Mutating a minibinder against an archaeal HEAT repeat protein

A phenylalanine on one of the target's helices, with methionines for neighbors and a proline-rich loop nearby, is the landmark of this site. The target is a HEAT repeat domain-containing protein from Archaea, and the sequence may represent just one domain.

Target sequence: MRVDSMSVADRVPGVSEYGSVDPAPPSRETNVSSLRTTLLDENSKMFERMRAVFSLRNDRSSEAVSALCEGFKASSALLRHELAYVLGQMQDNLAVPTLIDVLSDESEHVMVRHEAAEALGAIGDRTARPVLQQFLTDPLPEVSESCEVALDLLALCDEPTEIDW

Starting binder, 76 residues: MRRRRRRLDEADDRLLSRAKEIANHLANNPTPANREFLREIREDLEWKIEWGEEQGDPRLSRILRQIYEELKKILQ

All structures and binding effects here are computed predictions, not measurements.

The binder meets the target mainly through its first two helices. Every mutation is made in the binder and compared with the running best, which is initially the starting design.

1. Problem: How is the H25M design predicted to bind compared with the running best? Solution: About equally well, so the running best stands. On binder helix 1, His25 packs against target Met111 and Glu142 and hydrogen-bonds to the glutamate. Methionine keeps the packing in a shifted pose but loses the bond, suggesting that this bond is dispensable.

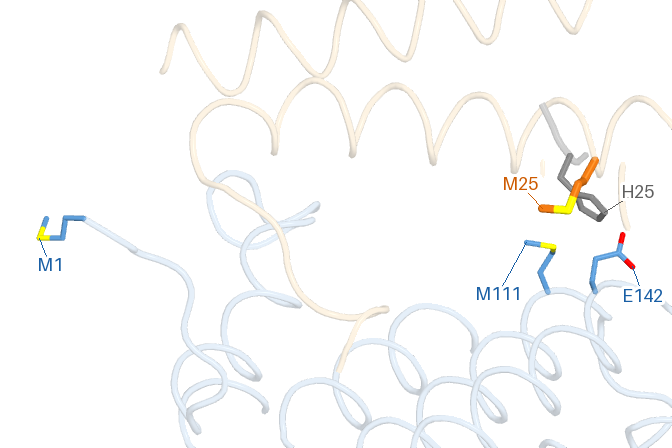
H25M near target Met1, Met111 and Glu142, with the old side chain gray, the new one orange and target residues blue. Dashes in these pictures mark polar contacts in a single prediction; the text goes by what most predictions agree on, which may be fewer bonds.

2. Problem: Is there any predicted binding penalty from E40P? Solution: Yes, a large one, and the mutation is dropped. Glu40, on binder helix 2, hydrogen-bonds to target Ser76 and rests against Ser76 and Leu78. The proline design has no reliable placement on the target. Proline cannot supply that side-chain bond and may also distort the helix.

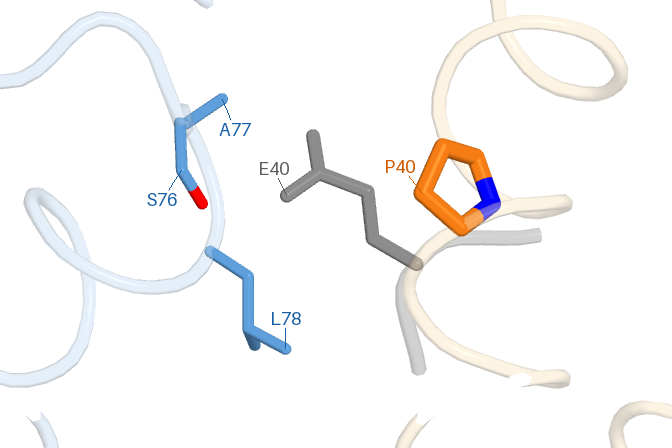
E40P laid onto the earlier pose, beside target Ser76, Ala77 and Leu78.

3. Problem: Is modeled binding impaired by N29S together with N34G? Solution: Yes, severely, so neither is kept. The binder's loop residue Asn29 only grazes target Glu142, while Asn34 on helix 2 hydrogen-bonds to target His109. The double mutant cannot be placed with confidence. Losing that bond is a plausible cause, but this design cannot separate the mutations' effects.

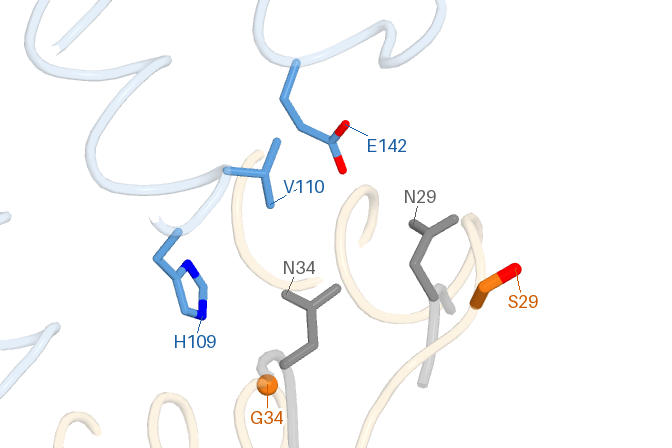
N34G and N29S with target His109, Val110 and Glu142.

4. Problem: How does the E40I design compare with the running best in predicted binding? Solution: It binds far more weakly and is set aside. No dependable pose emerges. Isoleucine could in principle pack against target Leu78, but it cannot hydrogen-bond to target Ser76, so hydrophobic bulk seems a poor substitute for glutamate.

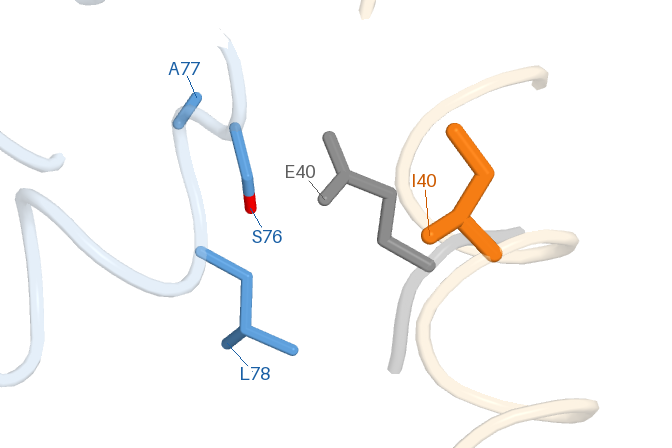
E40I laid onto the earlier pose, near target Ser76, Ala77 and Leu78.

5. Problem: Does W47Q carry a predicted binding penalty? Solution: No, it brings a bonus, and this design becomes the running best. Trp47, on binder helix 2, only brushes target Lys45, whereas glutamine settles against target Phe47. The pose shifts, bringing binder Leu8 against target Glu17 and binder Arg59 against target Tyr18. The slimmer, flexible side chain may let the helix seat better.

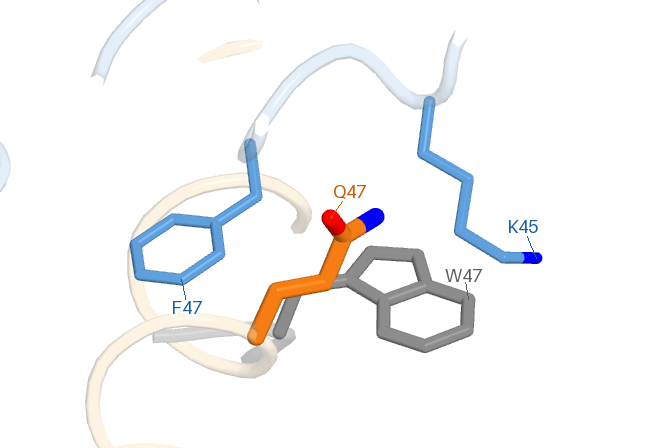
W47Q with target Lys45 and Phe47.

6. Problem: Is predicted binding impaired by R4P? Solution: No, it is preserved, and the running best stays. Arg4, in the binder's N-terminal loop, skims target Glu17, and proline makes no lasting contact. Binder Arg59 also leaves target Tyr18. Both contacts appear to contribute little.

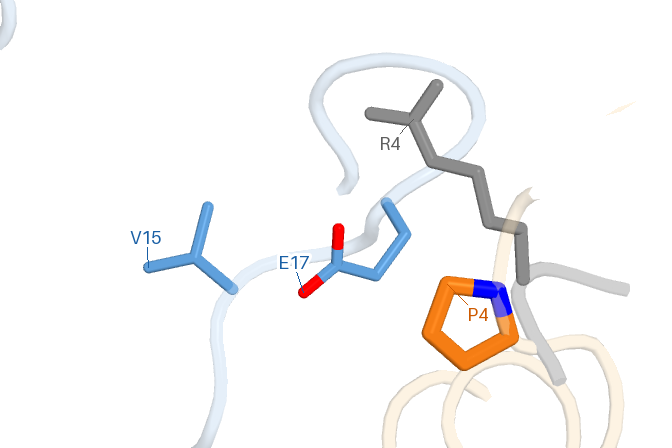
R4P with target Val15 and Glu17.

7. Problem: How is the R18F design expected to bind relative to the running best? Solution: More weakly, so arginine stays. On binder helix 1, Arg18 forms a salt bridge with target Glu82 and lies against Tyr85. Phenylalanine only grazes target His81, and the shifted pose loses the contacts of binder Leu8 with target Glu17 and binder Arg59 with target Tyr18. The likely cost is that an uncharged ring cannot pair with the glutamate.

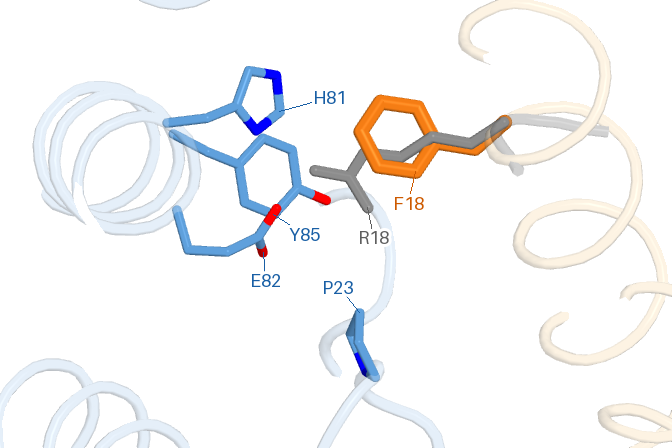
R18F with target Pro23, His81, Glu82 and Tyr85.

8. Problem: Any predicted binding penalty from R14H? Solution: None, and no bonus either, so it is not adopted. Neither side chain at this spot on binder helix 1 touches the target consistently. The pose moves, and binder Leu8 and Arg59 again part from target Glu17 and Tyr18, suggesting that those contacts are expendable.

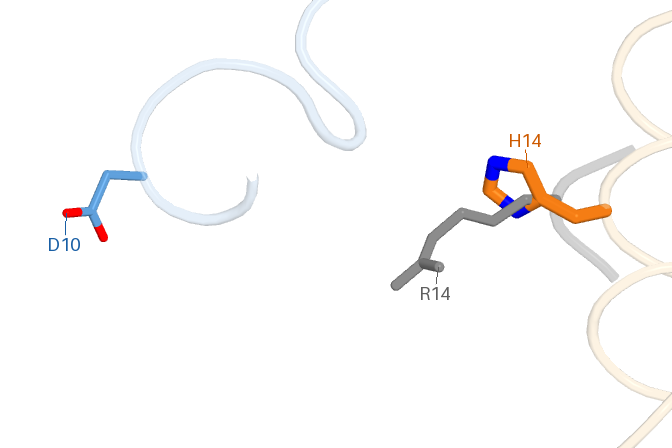
R14H with target Asp10.

9. Problem: Does W51Q impair computed binding? Solution: Yes, greatly, and tryptophan is retained. Trp51, on binder helix 2, packs against target Pro25, Phe47 and Arg51. With glutamine, no convincing pose is found. A broad aromatic ring suits proline, phenylalanine and arginine neighbors, and a smaller polar group probably cannot cover them. The same swap helps at binder position 47, where tryptophan has little contact to lose.

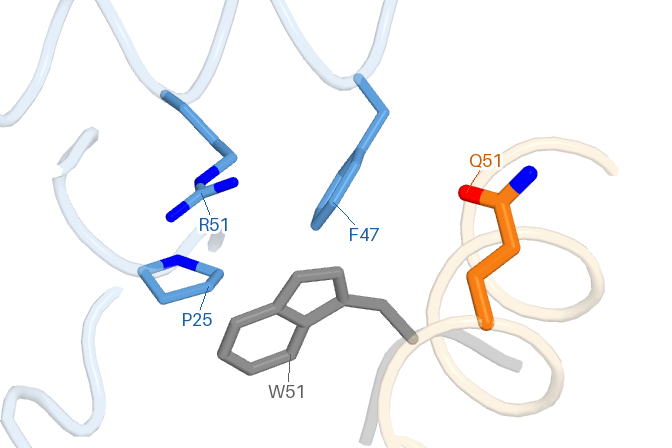
W51Q laid onto the earlier pose, with target Pro25, Phe47 and Arg51.

10. Problem: How does predicted binding of the L60Q design compare with the running best? Solution: It is much the same, and leucine stays. On binder helix 3, Leu60 just reaches target Ser20, while glutamine lightly touches Ser20 and Pro25. Binder Leu8 loses target Glu17. Such glancing contacts seem indifferent to polarity.

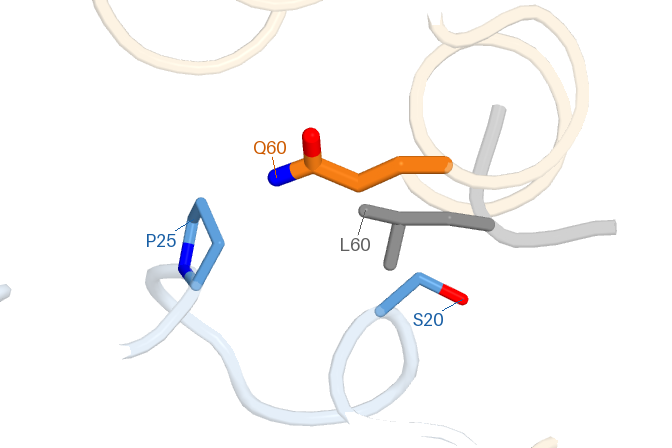
L60Q with target Ser20 and Pro25.

11. Problem: Is a binding penalty expected from R4Y? Solution: No, nor a bonus, so the running best is unchanged. Tyrosine gives up arginine's faint touch on target Glu17 and finds no steady partner, and binder Leu8 also leaves Glu17. As with proline, this loop position appears too peripheral to matter.

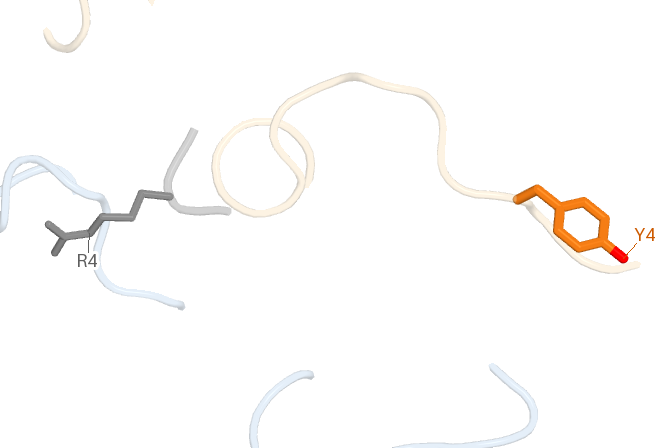
R4Y with the old binder laid onto the new pose and no target residue close enough to draw.

12. Problem: Is modeled binding impaired by E40T? Solution: Yes, sharply, and the mutation is discarded. Once again the binder has no trustworthy pose. Threonine can hydrogen-bond, but is short and uncharged. Taken with proline and isoleucine, it suggests that glutamate's reach or charge is needed beside target Ser76 and Leu78, though all three replacements also suit a helix less well.

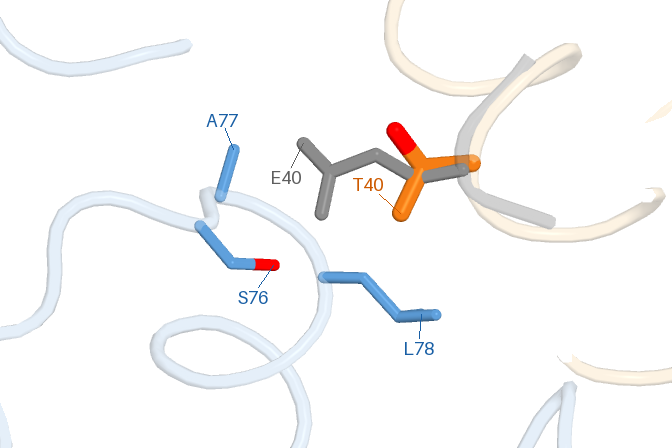
E40T with target Ser76, Ala77 and Leu78.

13. Problem: How is the design with R4K and I22H predicted to bind against the running best? Solution: About as tightly, so neither is carried forward. Binder Lys4 has no steady contact. On binder helix 1, His22 keeps isoleucine's packing on target Met111 and adds a hydrogen bond to target His81. The pose shifts, and the outlying contacts of binder Leu8 and Arg59 disappear. The new bond may only repay the cost of placing a polar group at the interface.

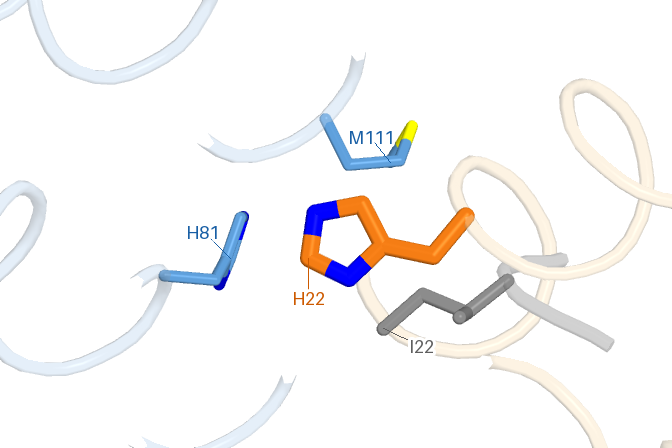
I22H with target His81 and Met111.

14. Problem: Any predicted binding penalty from N34L? Solution: Yes, a heavy one, so asparagine remains. Leucine is similar in size but cannot hydrogen-bond to target His109, and the binder no longer docks reliably. This mutation stands alone, supporting the inference that losing binder Asn34 also hurts the earlier glycine design.

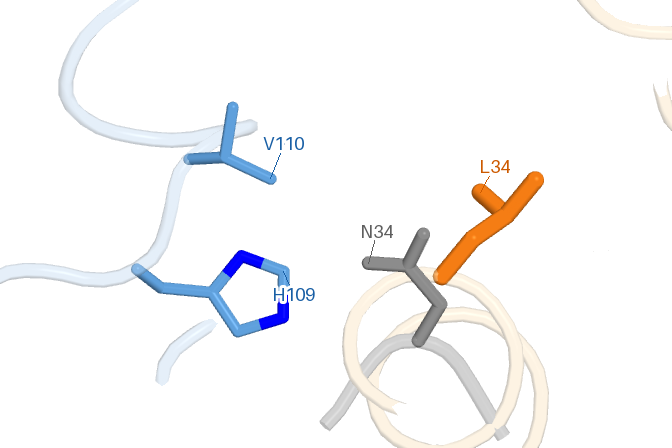
N34L with target His109 and Val110.

15. Problem: Is predicted binding impaired by D44F together with K48Y? Solution: Not at all; it is greatly enhanced, and both join the running best. On binder helix 2, Asp44 touches only target Leu78, whereas phenylalanine packs against Pro23, Ala24, Met46, Phe47, Met50 and Leu78. Binder Lys48 lies against target Pro23, Ala24 and Phe47, and tyrosine against Pro25 and Phe47. In the shifted pose, binder Arg14 hydrogen-bonds to the backbone of target Gly19 and packs on Val21, and binder Leu15 reaches target Pro13, while the binder's Leu8 and Arg59 contacts go. Aromatic rings probably suit this nonpolar patch better than charges do, though neither mutation can be credited alone.

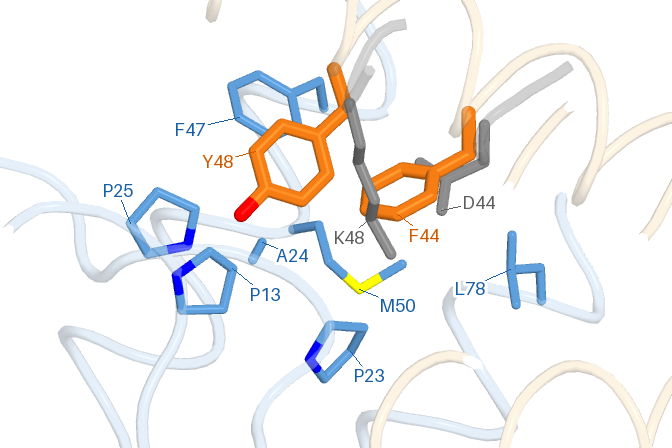
D44F and K48Y with target Pro13, Pro23, Ala24, Pro25, Phe47, Met50 and Leu78.

16. Problem: How is the L15Y design predicted to bind compared with the running best? Solution: More tightly, and it becomes the running best. On binder helix 1, Leu15 packs against target Pro13, Val21 and Pro23. Tyrosine keeps these neighbors, adds Asp22 and hydrogen-bonds to the backbone of Pro23. A ring with a polar tip seems well matched to a loop offering both nonpolar surface and exposed backbone.

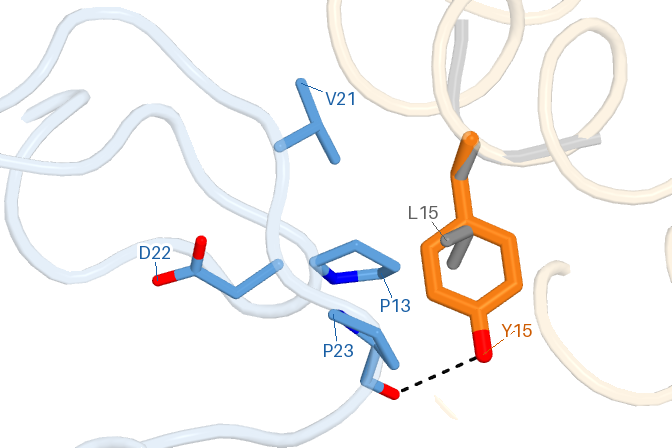
L15Y with target Pro13, Val21, Asp22 and Pro23.

The best design overall carries L15Y, D44F, W47Q and K48Y. It is predicted to bind far better than the start, with a confidently modeled interface.

Final binder: MRRRRRRLDEADDRYLSRAKEIANHLANNPTPANREFLREIREFLEQYIEWGEEQGDPRLSRILRQIYEELKKILQ

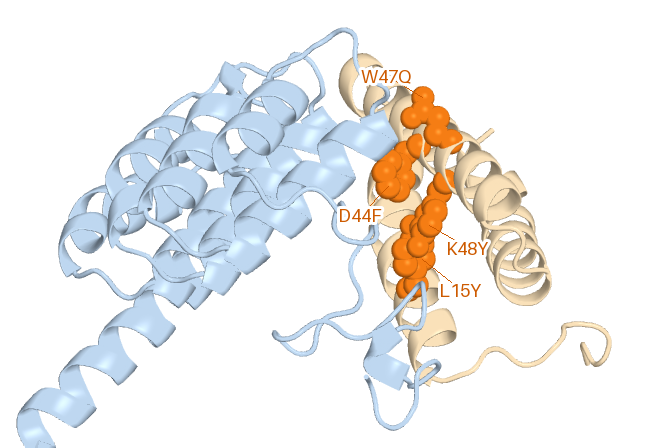
The final complex, with the target pale blue, the binder pale orange and side chains that differ from the start as orange spheres.

For this target, the predictions favor aromatic side chains over the nonpolar surface around its Phe47 and proline-rich loop: binder Trp51, Tyr15, and Phe44 and Tyr48 as a pair. At binder position 47 they prefer glutamine to tryptophan; in the final model it hydrogen-bonds to the backbone of target Met46 and Phe47. Binder Phe37 and Ile41 also pack on target Leu78, though neither is tested by mutation.

The predictions also favor keeping specific polar partners: binder Glu40 for target Ser76, binder Asn34 for target His109, and binder Arg18 for target Glu82. They argue against proline, isoleucine or threonine at binder position 40, leucine at 34, phenylalanine at 18 and glutamine at 51. The mutations tried at binder positions 4, 14, 22, 25 and 60 make little predicted difference, although Arg14 engages the target only after its test.